The target is the central Cas2-like domain of a PaaX-like transcriptional repressor protein from the Parcubacteria group. Its binding site spans largely hydrophobic strands, bordered by loops and helices carrying charged side chains.

Target sequence: MLYRIDEIQLKKPTIWDKKWRLIMFDIPHNKKASRDALRAKLRQLDFYPLQKSVFVTPYPCEDEIDFIGSVFGVRSHILILSLPTFSEDGTWQNYFNLKKL

Starting antibody Fv: VH: QVQLVQSGAEVRKPGASVKVSCKASGDTNSVVIYSWVRQAPGQGLEWMGGIFPTKNKTNYAQAFQGRVTITANESTSTAYMELSSLRSEDTAIYYCARQDILEPGKVYWGAGTLVTVSS VL: DIQMTQSPSTLSASIGDRVTITCRASEGIYNELAWYQQKPGKAPKLLIYKASTLQSGAPSRFSGSGSGTDFTLTISSLQPDDFATYYCQQDDVRRPTFGGGTKLEIK

Predicted complex (target, then binder):
């Protein structure tokens, strides 16, 4: 089944795997419209914006990012990095409502 | 606290190459980009390129594309910049900078390396 | 690449003056702007990041404002130590660009 770009959503597992997914991109200026569309889509999918070209989510997202990047023609400019949790990530955990007893 | 120590001053003739090193010491366990920025005498700061060592991914300013090569060795916390086909206008101080991707205020600079290109 | 236009290129002011330096980006950069101070013979020193966040250890007389394309660095009461050149930078970690600089001369 093919995804539609306007219907894509992240799966949000009930148990967090204690990993952050960092989405980092360097899209050339001649693809500015695609870059702006990518940013808008990432915000629509509730990625947390660290910087204008760096976004984070606690959720697995490689398939979704592959699809979005292919639709906008910029997949080769996108890096995905998996990071463990760290002591200063409290703001991110609060944003995603991940702090549980 | 991170400190960046750069290699010493260099003198070259036009047409030659130069390689400058930048070694980070202190707490080096972070997600970082090393950047190279030069400053010609009396001129402003010019970003040349950078490297994300974790993915071995480089970006170069268009003006330096084809002449600059930036590399890094994570095991030694050292970044390198090599500039080829040197011209007299490449005479400048070459700075390295190390920026934490997760914490923008964590930026560290080396003291600079003077490269003089003269015939 | 994003062009950063800084003005003025040179500014003369007296100790105690309020000084203002401006920076304009060629396209919107949200708040992704840093201000650096550089003294002769020294590496640049970060003063402000995220347009308005003062770097730890930087004097409180420095402040930054702006978003989008127009940004301002303000020194509320100029001190002798503030003689330097100031640079704005859009600080995209992958492809940053600097403004042309403002040389602040104390008269």
């Amino acid at each position: 089944m093919l995804y539609r770009i306007d219907e894509i959503q992240l799966k949000k597992p009930t148990i967090w795997d204690k990993k952050w997914r960092l989405i980092m991109f360097d899209i050339p200026h001649n693809k500015k419209a695609s870059r702006d569309a990518l940013r808008a889509k990432l915000r629509q999918l509730d990625f947390y914006p660290l910087q204008k070209s760096v976004f984070v989510t606690p959720y697995p997202c490689e398939d979704e990012i592959d699809f979005i990047g292919s639709v906008f023609g910029v997949r080769s400019h996108i890096l995905i990095l998996s990071l463990p949790t760290f002591s200063e990530d409290g703001t991110w955990q609060n944003y995603f409502n991940l702090k549980k007893l | 606290q991170v400190q960046l120590v750069q290699s010493g001053a260099e003198v070259r003739k036009p047409g030659a190459s130069v390689k400058v090193s930048c070694k980070a010491s202190g707490d080096t366990n972070s997600v970082v980009i090393y950047s190279w920025v030069r400053q010609a005498p009396g001129q402003g700061l010019e970003w040349m390129g950078g490297i994300f060592p974790t993915k071995n991914k480089t970006n170069y300013a268009q003006a330096f594309q084809g002449r600059v090569t930036i590399t890094a060795n994570e095991s030694t916390s050292t970044a390198y910049m090599e500039l080829s086909s040197l011209r007299s206008e490449d005479t400048a101080i070459y700075y390295c900078a190390r920026q934490d991707i997760l914490e923008p205020g964590k930026v560290y600079w080396g003291a600079g390396t003077l490269v003089t290109v003269s015939s | 690449d994003i062009q950063m236009t800084q003005s003025p290129s040179t500014l003369s002011a007296s100790i105690g003056d309020r000084v203002t330096i401006t920076c304009r980006a060629s396209e919107g950069i949200y708040n992704e702007l840093a201000w650096y101070q550089q003294k002769p013979g020294k590496a640049p020193k970060l003063l402000i990041y995220k347009a308005s966040t003062l770097q730890s250890g930087a004097p409180s007389r420095f402040s930054g404002s702006g978003s989008g394309t127009d940004f301002t660095l303000t020194i509320s009461s100029l001190q002798p130590d503030d003689f330097a050149t100031y640079y704005c930078q859009q600080d995209d970690v992958r492809r940053p660009t600097f403004g042309g600089g403002t040389k602040l001369e104390i008269k």

Binder residues carry H: for the heavy chain or L: for the light chain, while target residues have no prefix. Numbering runs sequentially along each chain, without an antibody scheme. Every structure and binding effect here came from computation rather than measurement. Each candidate was compared with the baseline, the best design up to that point.

## Candidate 1: L:Y30T

With L:Y30T in CDR-L1, predicted binding was much weaker. L:Tyr30 had rested against Lys52, which the shorter threonine may have been unable to reach. The candidate had no reliable bound pose and was dropped.

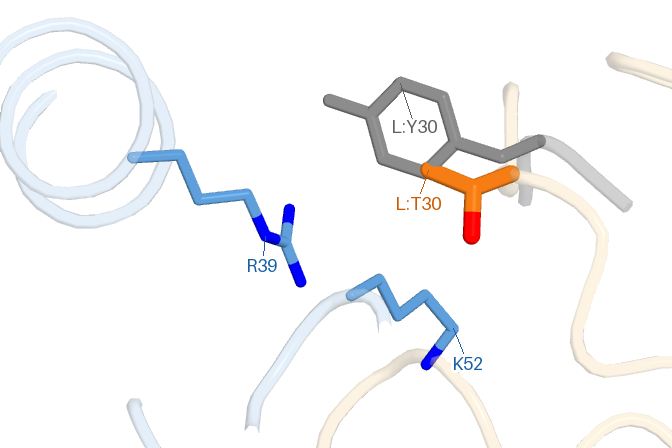
L:Y30T overlaid on the baseline pose, with the old side chain gray, the new one orange, and target residues Arg39 and Lys52 blue. Each close-up shows one of several predicted models, with close polar atoms joined by dashes; the description keeps to bonds found in a majority of the models.

## Candidate 2: H:K55Y

The CDR-H2 substitution H:K55Y was expected to reduce affinity. The lysine had only grazed Ile80 and Leu81, and the candidate's placement was uncertain, so the contacts offered little explanation. The starting design remained the baseline.

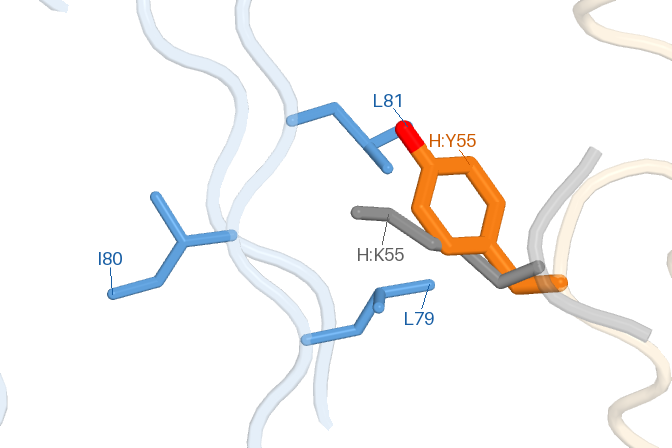
H:K55Y beside Leu79, Ile80 and Leu81.

## Candidate 3: H:S30T/L:E32W

H:S30T/L:E32W was predicted to bind more tightly and became the baseline. In CDR-L1, L:Glu32 had touched Gln51 and Lys52 and hydrogen-bonded to the Lys52 backbone. Tryptophan gave up that bond but extended the packing to Leu50. Elsewhere, H:Asp100 gained a backbone hydrogen bond to Gln51, while Lys52 lost its contact with L:Tyr30 and its hydrogen bond with L:Gln90.

Neither serine nor threonine at H:30, in CDR-H1, made steady target contact. The broad indole ring was therefore the likelier contributor, although neither substitution was tested alone.

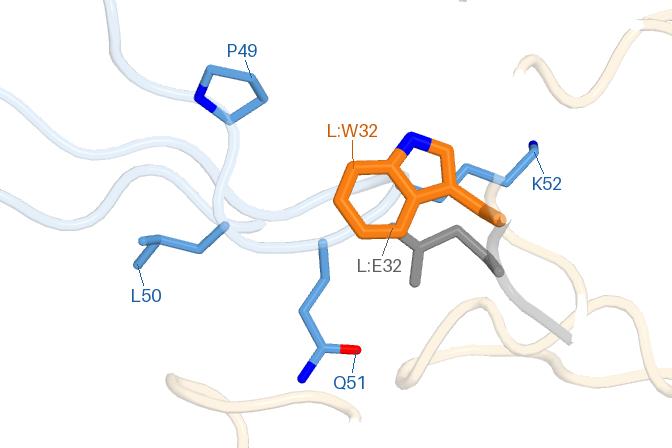
L:E32W with Pro49, Leu50, Gln51 and Lys52.

## Candidate 4: L:E27Q/L:D92Q

L:E27Q/L:D92Q was expected to hurt badly and was discarded. In CDR-L1, L:Glu27 had touched Lys32 and formed a salt bridge with Arg35, despite lying near the like-charged Asp36. In CDR-L3, L:Asp92 had contacted Lys52 and hydrogen-bonded to Ser53. Neutralizing both acids probably weakened attraction to this basic region, but no dependable pose emerged and their effects could not be separated.

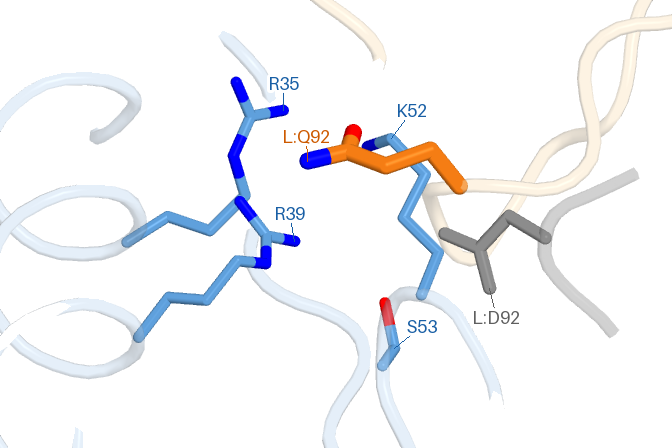
L:D92Q overlaid on the baseline pose, with Arg35, Arg39, Lys52 and Ser53.

## Candidate 5: H:P104F

Predicted binding was far weaker after H:P104F in CDR-H3, so proline stayed. It had leaned against Gln51, whereas the candidate could not be placed reliably. Proline restricts the backbone, and a bulky phenylalanine may have altered the loop's shape or crowded the interface.

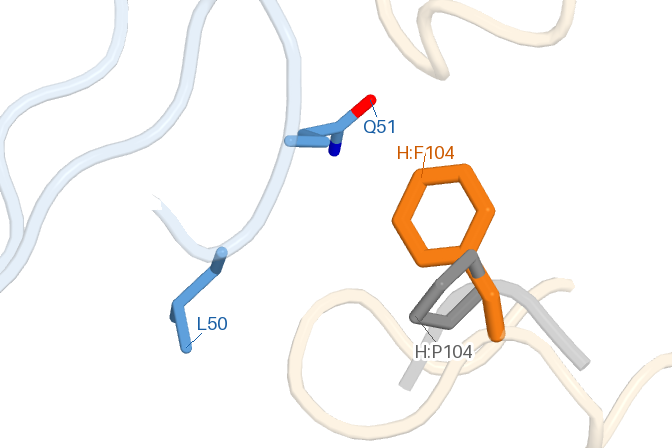
H:P104F near Leu50 and Gln51.

## Candidate 6: L:R95K

L:R95K in CDR-L3 was expected to reduce affinity sharply and was not kept. L:Arg95 had formed a salt bridge with Asp26. Lysine preserved the charge yet gave no trustworthy pose, suggesting that arginine's reach or its flat, hydrogen-bonding guanidinium group mattered.

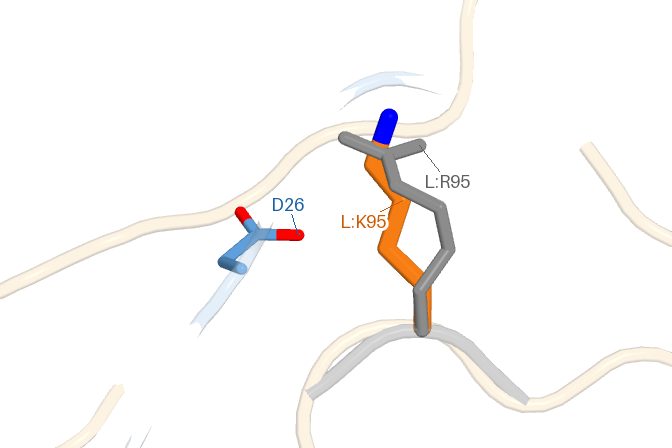
L:R95K with Asp26.

## Candidate 7: L:R94A

L:R94A left predicted binding about the same, and the baseline stood. This CDR-L3 arginine had lain against Met24 and Asp26, while alanine reached only Asp26. H:Asp100 lost its bond to Gln51, but H:Lys55 gained packing with Leu79, as did L:Arg95 with Asp26. The arginine at L:94 apparently offered little net benefit.

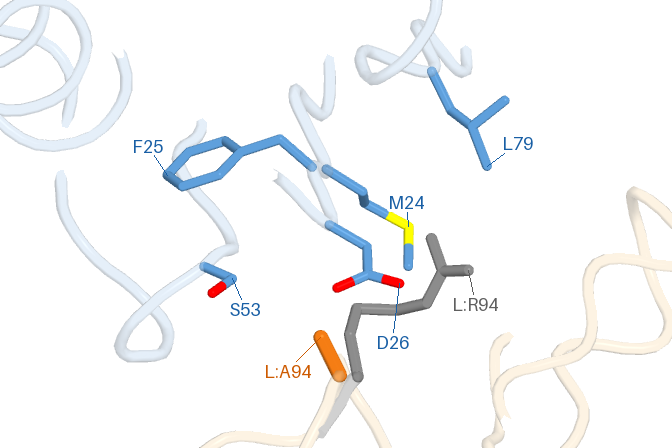
L:R94A with Met24, Phe25, Asp26, Ser53 and Leu79.

## Candidate 8: H:E103N/L:D92G

H:E103N/L:D92G was predicted to bind much more weakly and was set aside. H:Glu103 in CDR-H3 had no lasting target contact, whereas glycine at L:92 removed a side chain beside Lys52 and Ser53 and may have loosened the loop. That made L:D92G the stronger suspect, though the paired change and an uncertain pose left the cause open.

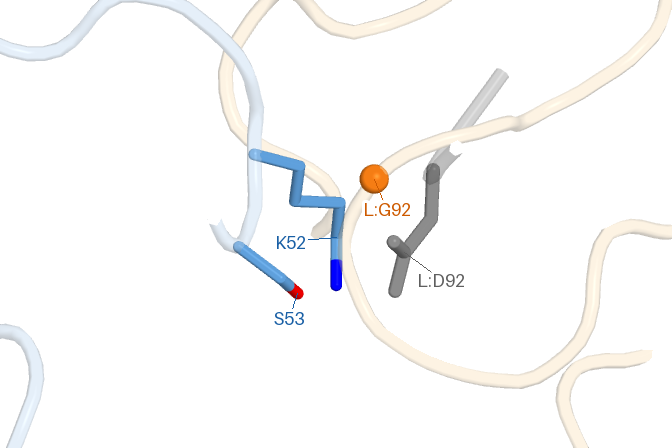
L:D92G overlaid on the baseline pose, with Lys52 and Ser53.

## Candidate 9: H:I101H

In CDR-H3, H:I101H was expected to hurt severely, so isoleucine was retained. H:Ile101 had nestled against Met24 and Val54 and made a backbone hydrogen bond to Gln51. No convincing pose was found with histidine, whose flat, polar ring probably suited this greasy patch poorly.

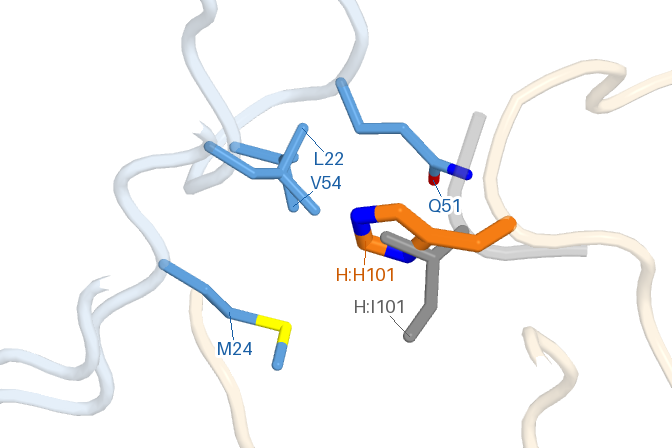
H:I101H overlaid on the baseline pose, with Leu22, Met24, Gln51 and Val54.

## Candidate 10: H:I101Q/L:D92Y

For H:I101Q/L:D92Y, predicted binding was far weaker, and neither substitution was kept. A polar amide replaced the hydrocarbon facing Met24 and Val54, while a large neutral ring replaced the acid beside Lys52 and Ser53. Either could have been responsible, and the new contacts could not be established.

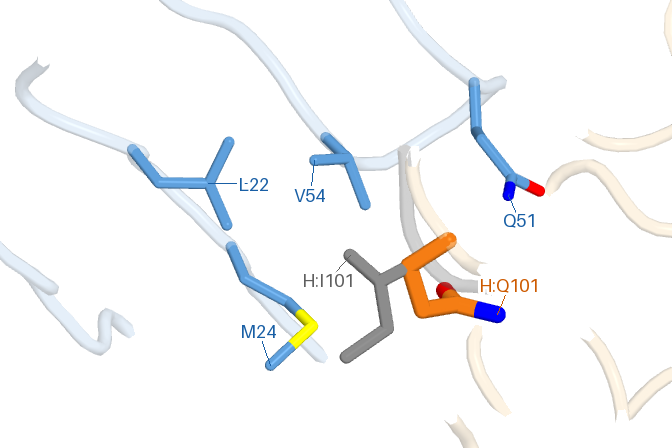
H:I101Q overlaid on the baseline pose, with Leu22, Met24, Gln51 and Val54.

## Candidate 11: H:L102D/H:E103M

H:L102D/H:E103M was expected to reduce affinity greatly and was rejected. H:Leu102 had sat among Leu22, Leu83, Phe86 and Trp92, while H:Glu103 lacked a steady partner. Burying a charged aspartate in that hydrophobic cluster would probably be costly, although the pose was unresolved and methionine may also have contributed.

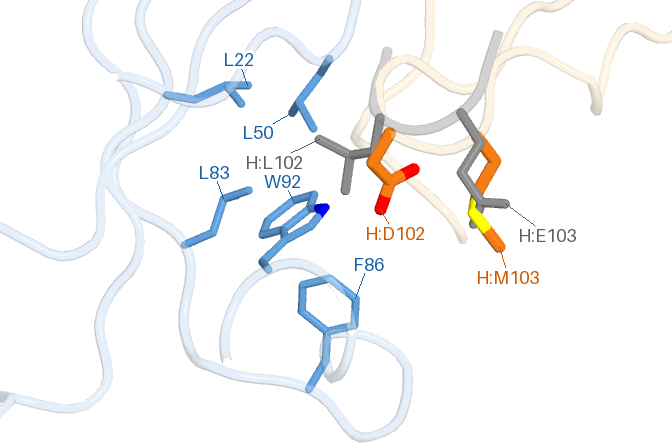
H:L102D/H:E103M overlaid on the baseline pose, with Leu22, Leu50, Leu83, Phe86 and Trp92.

## Candidate 12: L:D92R

L:D92R was predicted to bind far more weakly, leaving the baseline unchanged. Aspartate had engaged Lys52 and Ser53, and the arginine candidate found no clear placement. A longer, positive side chain may have been crowded or repelled by Lys52. Unlike the earlier pairs, this result was attributable to L:92 alone.

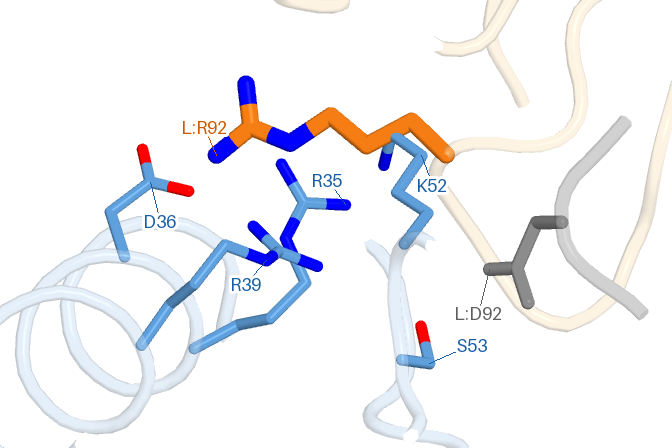
L:D92R overlaid on the baseline pose, with Arg35, Asp36, Arg39, Lys52 and Ser53.

## Candidate 13: L:Y30E

L:Y30E was expected to enhance affinity greatly and became the baseline. L:Tyr30 had lacked steady target contact since candidate 3, and glutamate now formed a salt bridge with Arg43. H:Val31, H:Thr54 and H:Lys55 also gained packing with Leu83, Leu81 and Leu79, respectively, although H:Asp100 and H:Ile101 lost their backbone bonds to Gln51.

The new charge pair plausibly drove the gain. Threonine, tried here in the starting design, had offered neither tyrosine's broad surface nor glutamate's charge.

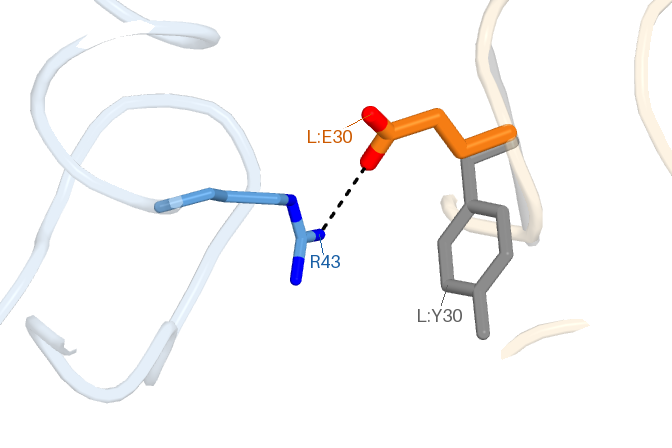
L:Y30E with Arg43.

## Candidate 14: L:W32N

Predicted binding became much weaker with L:W32N, so tryptophan stayed. Its ring had covered Pro49, Leu50, Gln51 and Lys52, whereas asparagine touched only Gln51. Losses spread to the heavy chain, including the contact between H:Ile101 and Val54. This supported the idea that a large surface at L:32 helped seat the antibody.

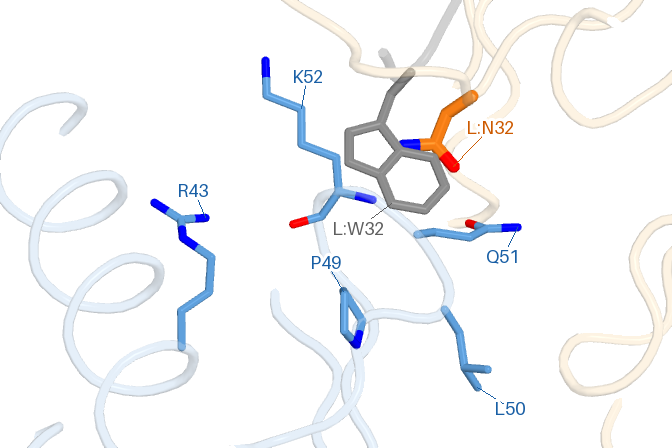
L:W32N with Arg43, Pro49, Leu50, Gln51 and Lys52.

## Candidate 15: H:K55N

H:K55N was expected to hurt and was not carried forward. In this baseline H:Lys55 lay against Leu79, which asparagine merely brushed, and H:Lys57 lost its own Leu79 contact. Since tyrosine had also fared worse, lysine's long, flexible chain or its charge may have suited the position.

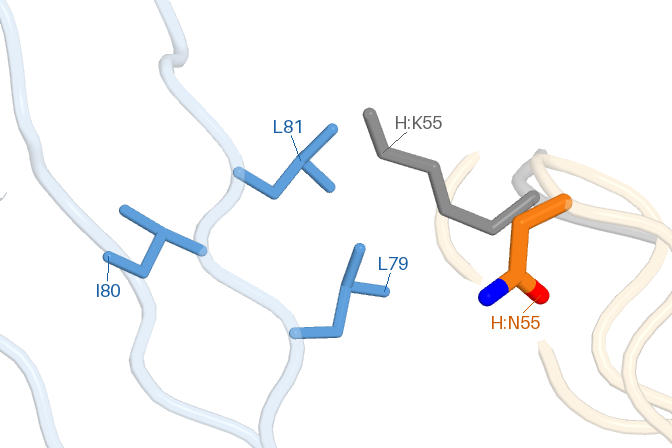
H:K55N beside Leu79, Ile80 and Leu81.

## Candidate 16: L:R94F

L:R94F was predicted to bind more tightly and was adopted. Arginine had contacted Met24, Asp26 and Ser53, and phenylalanine traded Ser53 for Phe25. H:Lys57 gained a salt bridge with Asp26 and H:Asp100 recovered its bond to Gln51, while H:Val31, H:Thr54 and H:Asn59 lost packing. Because alanine had been neutral here, the benefit probably came from adding the ring more than from removing the charge.

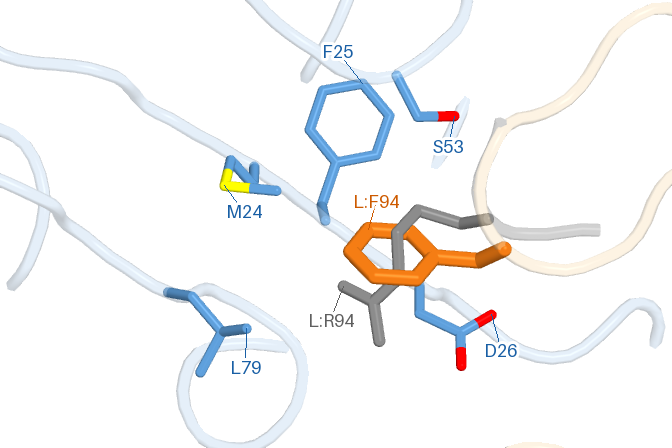
L:R94F with Met24, Phe25, Asp26, Ser53 and Leu79.

## What the predictions favor

Candidate 16 was the best design overall. It carried H:S30T/L:Y30E/L:E32W/L:R94F and was predicted to bind far more tightly than the start, with a confidently modelled interface.

Final sequence: VH: QVQLVQSGAEVRKPGASVKVSCKASGDTNTVVIYSWVRQAPGQGLEWMGGIFPTKNKTNYAQAFQGRVTITANESTSTAYMELSSLRSEDTAIYYCARQDILEPGKVYWGAGTLVTVSS VL: DIQMTQSPSTLSASIGDRVTITCRASEGIENWLAWYQQKPGKAPKLLIYKASTLQSGAPSRFSGSGSGTDFTLTISSLQPDDFATYYCQQDDVFRPTFGGGTKLEIK

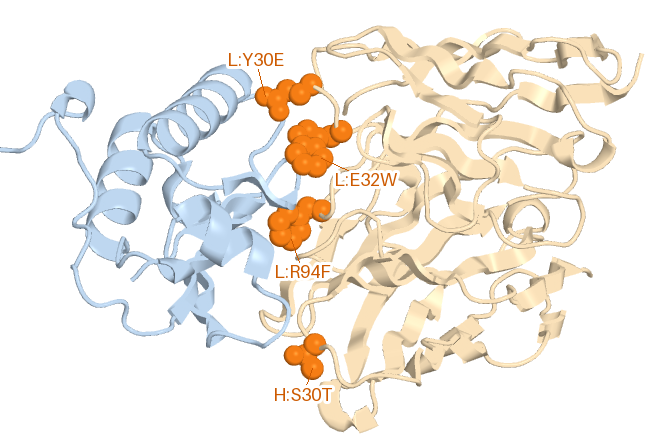
The final complex, with the target pale blue, the binder pale orange, and side chains that differ from the start as orange spheres.

The predictions favor a hydrophobic center: H:Ile101 against Met24 and Val54, H:Leu102 among Leu22, Leu83, Phe86 and Trp92, and H:Pro104 beside Gln51. Aromatic side chains extend it, with L:Trp32 across Leu50 to Lys52 and L:Phe94 across Met24 to Asp26.

Around that center, they favor complementary charges, with L:Glu30 facing Arg43, L:Glu27 facing Arg35 and a basic side chain near Asp26, plus lysine at H:55 beside Leu79. They also support keeping L:Asp92 and L:Arg95, although neither appeared among the final design's contacts. They argue against polar replacements in the hydrophobic center, a small side chain at L:32, a bulky ring at H:104 and a positive charge at L:92.